# Mutations in a minibinder against a tyrosine-specific protein phosphatase domain

The target was a tyrosine-specific protein phosphatases domain-containing protein from Methanomassiliicoccales.

Target sequence: MISVWMPSWMEMEWIDETVAIGSWVDHRRHGLQRLQGIDLSMNARSLFDERFFFVGRRPNTTKVIRAAELLLELSNKSVKVLVHCYHGRDRSAFVVMVYLSMKLGLNYTEAFDIVRQGRPRAKFHQDWVDVLTAEMK

Starting minibinder: SPTEEDLTDFIQDDLADLFDKAAAQGRLPTDQEIERVRQKVKRKMSSFSNAKVDELFDIELPIIQGLVAML

Modelled complex:
């Protein structure tokens, strides 16, 4: 039976009808074995810049906005996308938050509440929101 | 300034990219390719000593190799 058992460490979780969040392992499973209902895998790691002289990772505003717009376009065509990073906790959750803000007309706090409902381990990054807010104005 | 947690995250990402590239070619990374990634991390994370990079790299490499082997 195809739906008998997914190991508990599988961790892919649906946020809405077309967008799921998962880890790098979930991305690898998509490439090796077809996850149910996933058409495309989007690498959220590529949407962040490395900041060697400051602190960690920062969103690239242009790339994040373009990715969120693409998720919305794909959603309108019923294309199902796994948005992944390494842990499926930080960067992928952030990108999906931006997408939901666009889709539903929500502020980022409201959009992230939806992300957390679908993926309880998601972590909110106010510092990354501040980057987007400053650069979009 | 970057933390050891930041260094771990960069190592994880660079290794994941290497393993994804090799998987697209139907293979595992070679030892030479792994060593190139180690040296790349040393160059871009130059505020850390080579010893610290090696320490964290030698922790993360077996982990990702084990994750791939389970798949």
């Amino acid at each position: 039976m195809i739906s008998v058992w997914m190991p508990s460490w599988m961790e892919m979780e649906w946020i809405d009808e077309t967008v799921a969040i998962g880890s790098w392992v979930d991305h690898r499973r998509h490439g090796l074995q077809r996850l149910q209902g996933i058409d495309l895998s989007m690498n959220a790691r590529s949407l962040f810049d490395e900041r060697f002289f400051f602190v960690g990772r920062r969103p690239n505003t242009t790339k994040v906005i373009r990715a969120a717009e693409l998720l919305l376009e794909l959603s309108n065509k019923s294309v199902k996308v796994l948005v992944h990073c390494y842990h499926g906790r930080d960067r992928s959750a952030f990108v999906v938050m931006v997408y939901l803000s666009m889709k539903l007309g929500l502020n980022y706090t409201e959009a992230f509440d939806i992300v957390r409902q679908g993926r309880p381990r998601a972590k909110f990054h106010q510092d990354w929101v501040d980057v987007l807010t400053a650069e979009m104005k | 300034s970057p933390t050891e947690e930041d260094l771990t995250d960069f190592i994880q990402d660079d290794l994941a990219d290497l393993f994804d590239k090799a998987a697209a070619q139907g293979r595992l990374p070679t030892d030479q390719e792994i060593e190139r990634v180690r040296q790349k991390v040393k160059r871009k994370m130059s505020s850390f000593s080579n010893a610290k990079v090696d320490e964290l790299f030698d922790i993360e490499l077996p982990i990702i190799q084990g994750l791939v082997a389970m798949l």

All structures and binding effects described here were computed, and none was measured.

## A16→G, L28→N and L67→F

The first step combined A16→G, L28→N and L67→F, and ranked far worse than the starting design, which remained the baseline. Binder A16 in helix 1 had rested against target W24 and Y86, and L67 in helix 3 against target V25, while loop residue L28 had no lasting contact. The mutant could not be placed reliably on the target. Glycine can loosen a helix and phenylalanine needs extra room, but no single mutation could be blamed.

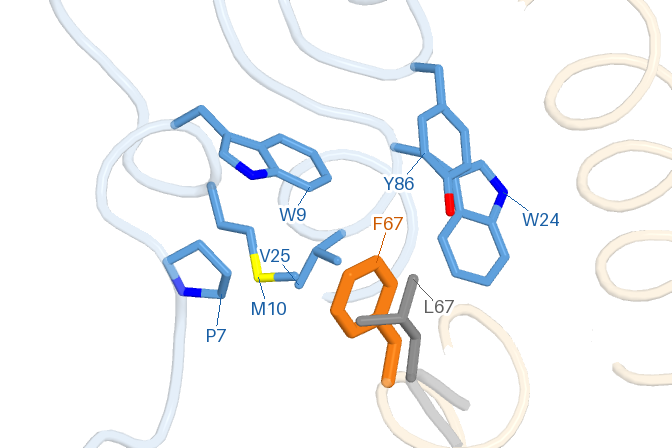
L67→F near target W9, M10, W24 and V25, with the old side chain gray, the new one orange and target residues blue. Each close-up shows one of several predicted models, with close polar atoms joined by dashes; the description keeps to bonds found in a majority of the models.

## D13→R

On its own, D13→R came out far behind in the prediction. This helix 1 aspartate had formed salt bridges with target R45, R57 and R91, and with arginine in its place no dependable binding mode emerged. The reversed charge probably turned attraction to the arginine cluster into repulsion.

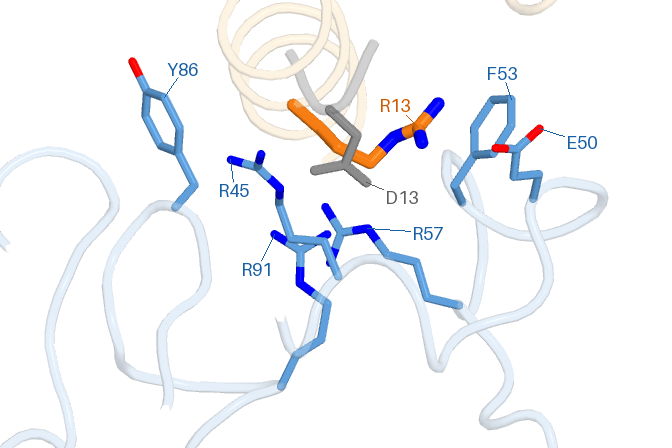
D13→R with target R45, R57 and R91.

## D6→H, D13→Q and I64→L

A design carrying D6→H, D13→Q and I64→L also ranked far worse. In helix 1, binder Q13 hydrogen-bonded to target R57 and R91 but could not form salt bridges, and F10 lost contact with R57. Binder position 6 went from grazing target G56 to grazing F53 and F54, while L64 in helix 3 kept the contact with target W24. Loss of the charge at position 13 was a plausible cause, although it was not isolated.

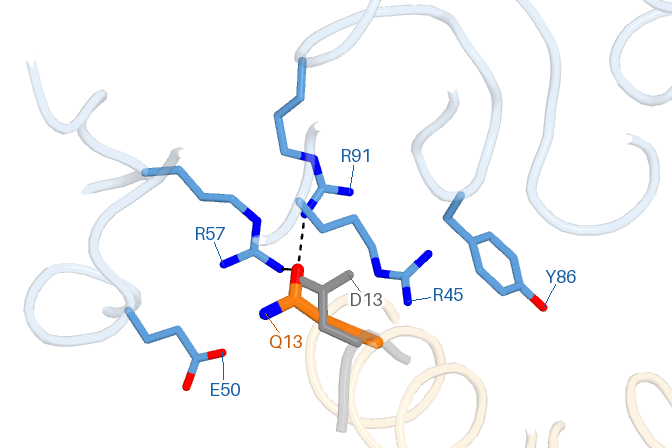
D13→Q with target R45, R57 and R91.

## F19→S, D20→T and M45→L

Together, F19→S, D20→T and M45→L fell far behind the baseline in the prediction. Binder F19 and D20 in helix 1 had both lain against target W24, with D20 also hydrogen-bonding to it and pairing with target R28. Binder loop residue M45 had touched target F52. The mutant's placement was uncertain. Removing an aromatic ring and a charge around W24 may have been costly, but the mutations could not be separated.

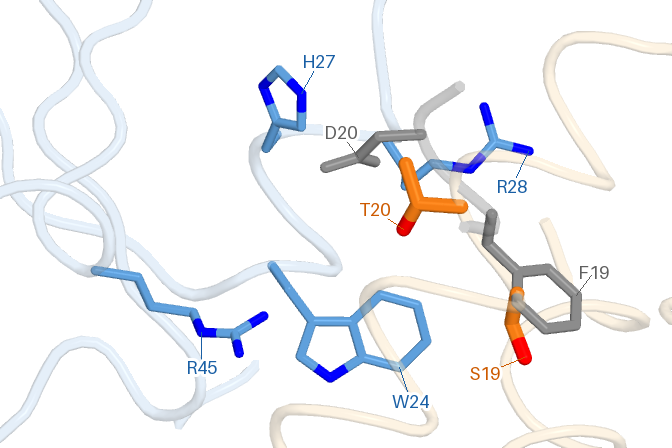
D20→T and F19→S with target W24, H27, R28 and R45.

## F10→I

F10→I left the ranking about level, and the baseline was kept. In helix 1, the phenylalanine had contacted target E50, F52 and R57, and isoleucine retained E50 and R57. A smaller hydrophobic side chain apparently sufficed, even without reaching F52.

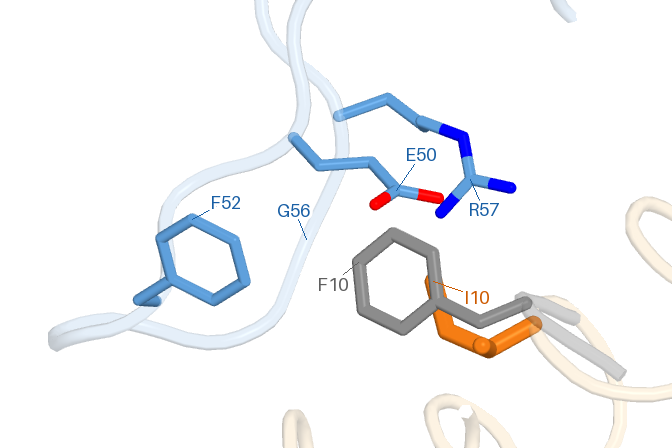
F10→I with target E50, F52, G56 and R57.

## D6→Q

The next step, D6→Q, ranked about the same and was not retained. Where the helix 1 aspartate had only brushed target G56, glutamine lay against target V55 and hydrogen-bonded to its backbone. Binder D13 meanwhile lost its nonpolar contact with target R45. The added hydrogen bond brought no net predicted benefit.

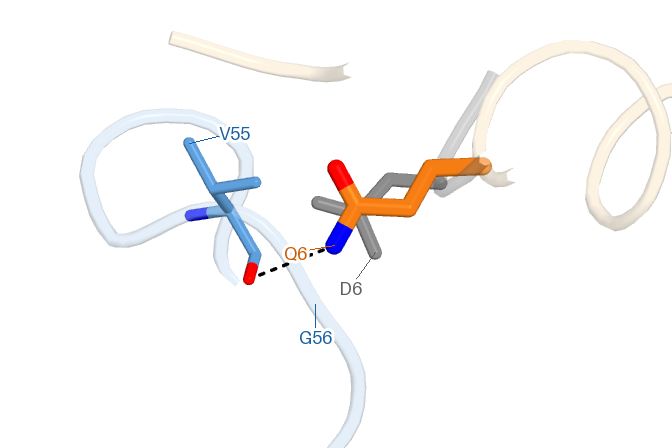
D6→Q with target V55 and G56.

## P62→K

With P62→K, the design came out ahead in the prediction and became the new baseline. Neither residue at this helix 3 position made a persistent contact with the target, and binder D13 lost its nonpolar contact with target R45, so the interface did not explain the gain. Proline lacks the amide hydrogen needed for helical hydrogen bonding, and lysine may have allowed a more regular helix.

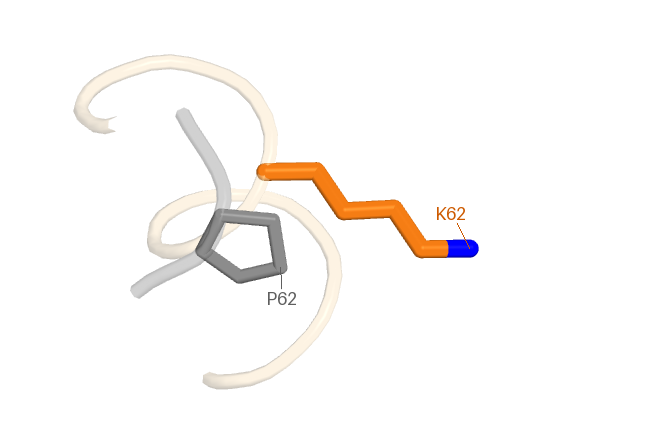
P62→K, with no target residue near enough to be drawn.

## D6→E

Against the new baseline, D6→E made no appreciable difference and was set aside. The longer acid, like aspartate, only skimmed target G56. Together with the glutamine result, this suggested a tolerant position at the edge of the interface.

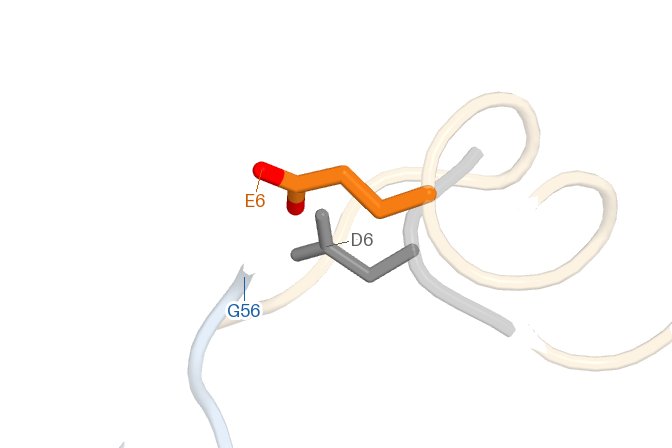
D6→E with target G56.

## D14→S

D14→S finished level with the baseline and was not adopted. The helix 1 aspartate had sat close to the like charge of target E50, whereas serine had no stable contact. However, binder D13 now lay near E50, and binder K44 in helix 2 exchanged its salt bridge with E50 for contact with target F52. Any relief of repulsion may have been offset by these shifts.

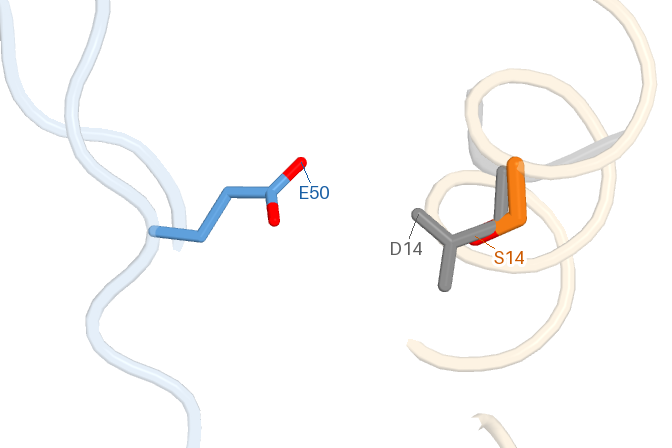
D14→S with target E50.

## F19→Y

The ranking was essentially unchanged by F19→Y, so the baseline stood. Tyrosine lay against target W24 as phenylalanine had, and binder K44 gained contact with target F52. The site appeared to accept either aromatic ring.

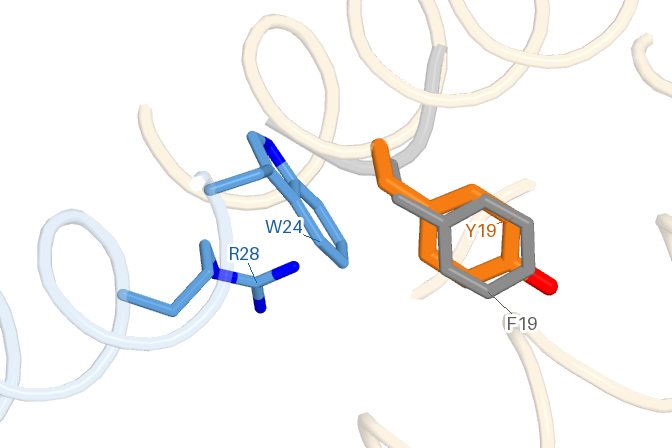
F19→Y with target W24 and R28.

## D14→S, F19→Y and K44→N

Combining D14→S, F19→Y and K44→N again gave a tie, and the set was dropped. Binder Y19 kept the contact with target W24, while S14 and N44 made no lasting contacts. Both the repulsion from target E50 and the salt bridge to it were gone, suggesting that this bridge was dispensable, at least without D14.

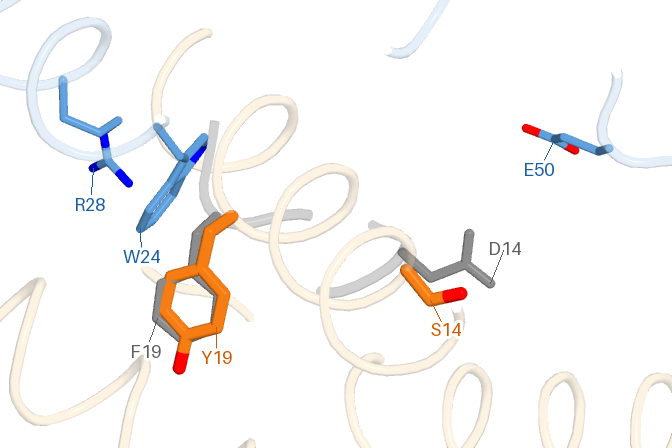
F19→Y and D14→S with target W24, R28 and E50.

## D14→N

D14→N ranked neither better nor worse and was left out. The neutral amide only grazed target E50, but binder K44 lost its salt bridge to E50, and binder D13 lost a backbone hydrogen bond to target R45. As with serine, removing this charge gave no predicted advantage.

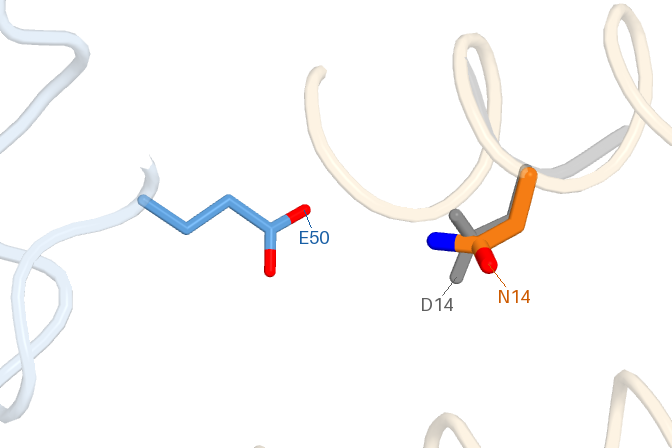
D14→N with target E50.

## S1→D, A16→W and I63→V

The step joining S1→D, A16→W and I63→V ranked far worse. Binder W16 kept alanine's contacts with target W24 and Y86 and extended to R45, H84 and C85. The N-terminal position stayed clear of the target, and V63 in helix 3 newly brushed target Y86. Binder A23 gained contact with target R28, but the salt bridges from binder D20 to target R45 and from binder K44 to target E50 disappeared. The large ring may have displaced helix 1, although its effect was not tested alone.

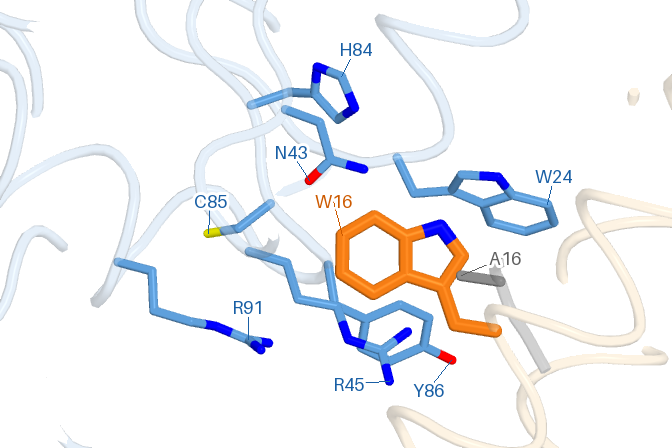
A16→W with target W24, R45, H84, C85 and Y86.

## P2→A

P2→A scarcely moved the ranking and was not carried forward. The proline in the N-terminal loop had lightly touched target F53 and F54, and alanine lost these contacts. They apparently contributed little.

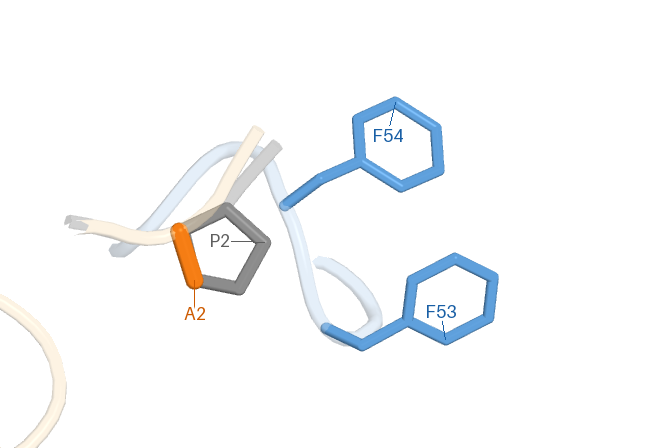
P2→A with target F53 and F54.

## D17→W, L67→M and L71→Y

Made together, D17→W, L67→M and L71→Y came out far behind in the prediction. In helix 1, binder position 17 traded its salt bridge with target R45 for a glancing contact. Binder M67 reached target W24 as well as V25, the terminal Y71 moved from target R28 to V25 and L32, and binder V68 lost W24. Either the missing charge or the repacking around helix 3 could have been responsible.

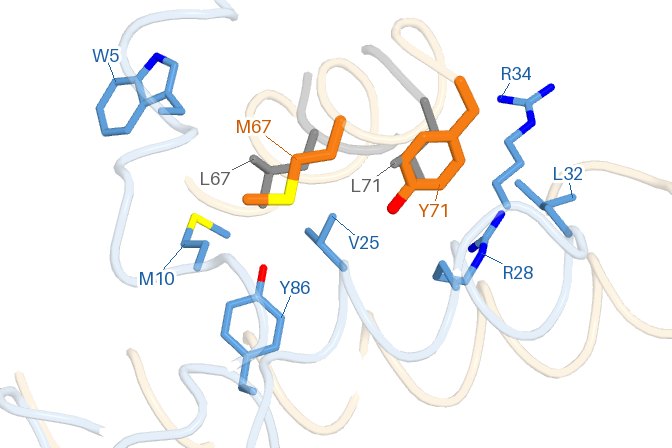
L71→Y and L67→M with target M10, V25, R28 and L32.

## L71→Q

L71→Q ranked worse than the baseline. The terminal leucine had rested against target R28. Glutamine kept that contact, reached target L32, and hydrogen-bonded to R28 and the backbone of V25, while its own backbone bonded to target R34. Binder V68 also gained contact with R28. These additions did not explain the decline, though polar groups may gain little at a chain end where water competes for them.

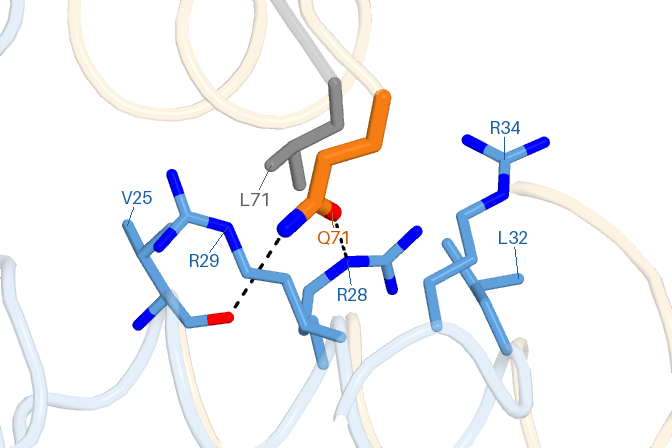
L71→Q with target V25, R28, L32 and R34.

## D13→W

D13→W put the design far behind in the prediction. In the baseline, the aspartate formed salt bridges with target R57 and R91 and a backbone hydrogen bond with R45. With tryptophan, the model gave no trustworthy arrangement of the complex. Every design lacking D13 had fared far worse, consistent with a need for a compact negative charge here.

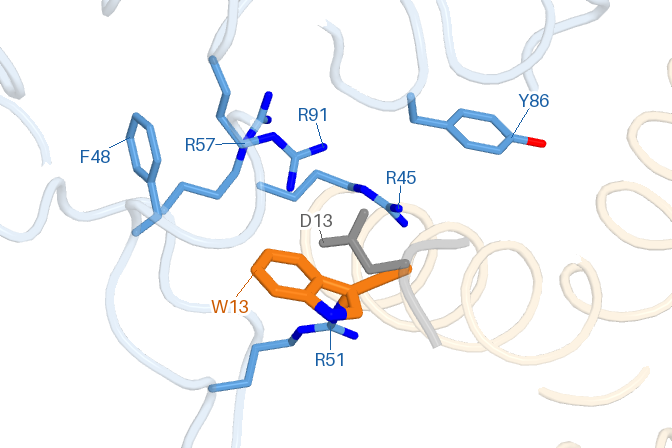
D13→W with target R45, R57, Y86 and R91.

## V68→F

The baseline also ranked better than V68→F. In helix 3, valine had fitted against target W24, whereas phenylalanine only skimmed W24 and R28. Binder L71 gained contact with target V25, and binder D13 exchanged its backbone hydrogen bond to target R45 for a salt bridge and nonpolar contact. The ring was probably too large to settle where valine had.

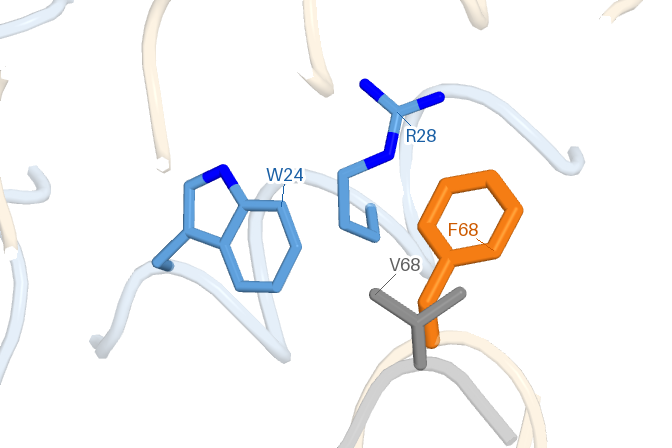
V68→F with target W24 and R28.

## D9→T, F19→Y and L28→N

The combination of D9→T, F19→Y and L28→N came out ahead in the prediction and became the baseline. In helix 1, binder D9 had formed a salt bridge and a backbone hydrogen bond with target R57, whereas T9 only brushed R57 and R91. Binder Y19 stayed against target W24, N28 remained out of contact, and binder K44 and M45 gained contact with target F52.

F19→Y alone had been neutral, which pointed to the other mutations or to the combination. Asparagine may suit the loop better than leucine, but the contacts did not establish a cause.

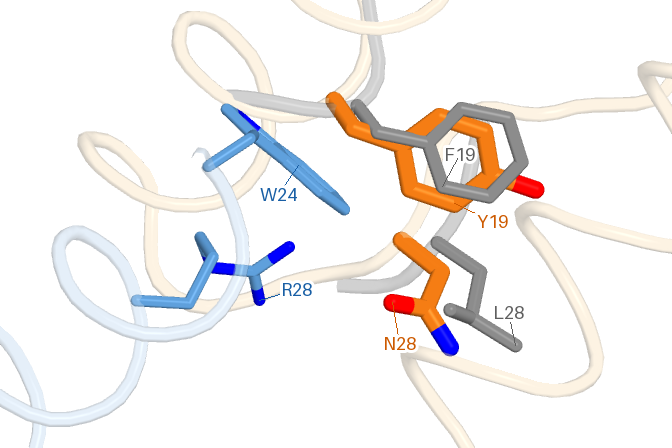
F19→Y and L28→N with target W24 and R28.

## Resulting design

The best design carried D9→T, F19→Y, L28→N and P62→K. It ranked far better than the starting design, and its interface was predicted with confidence.

Final minibinder: SPTEEDLTTFIQDDLADLYDKAAAQGRNPTDQEIERVRQKVKRKMSSFSNAKVDELFDIELKIIQGLVAML

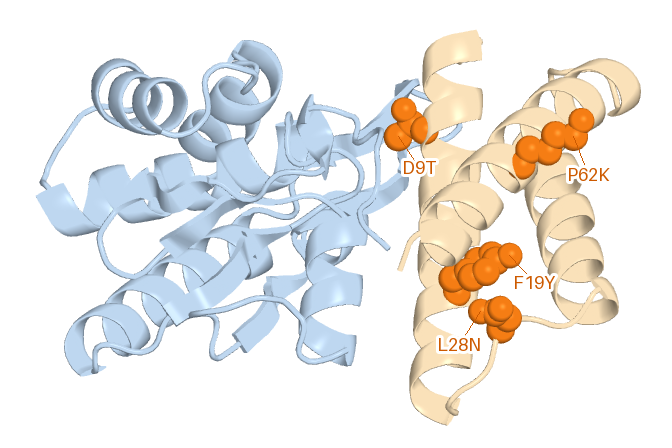
The whole final complex, with the target pale blue, the binder pale orange and side chains that differ from the start as orange spheres.

## What the predictions favor for this target

The predictions favored acidic side chains facing the target's arginines. Binder D13, paired with target R45, R57 and R91, had the clearest support, since both arginine and tryptophan alone ranked far worse. Binder D17 and D20 also paired with R45 in the final model, although they were changed only in combinations. The acid at binder position 9 was dispensable in that design.

Around target W24, the predictions favored closely fitting side chains: a small residue at binder position 16, phenylalanine or tyrosine at 19, and aliphatic residues at 64 and 68. The evidence was direct at 19 and 68 and only suggestive at 16 and 64. Binder L67 covered target W9, M10 and V25, and leucine was preferred to glutamine at 71, beside target R28 and L32. Binder position 10, near target E50 and R57, accepted phenylalanine or isoleucine, while positions 2, 6 and 14 tolerated their individual substitutions. Away from the interface, lysine was favored over proline in helix 3.

The changes to avoid, on these predictions, were removing the charge at binder position 13 and putting large rings in place of the small side chains against target W24. Extra contacts or hydrogen bonds did not in themselves improve predicted binding.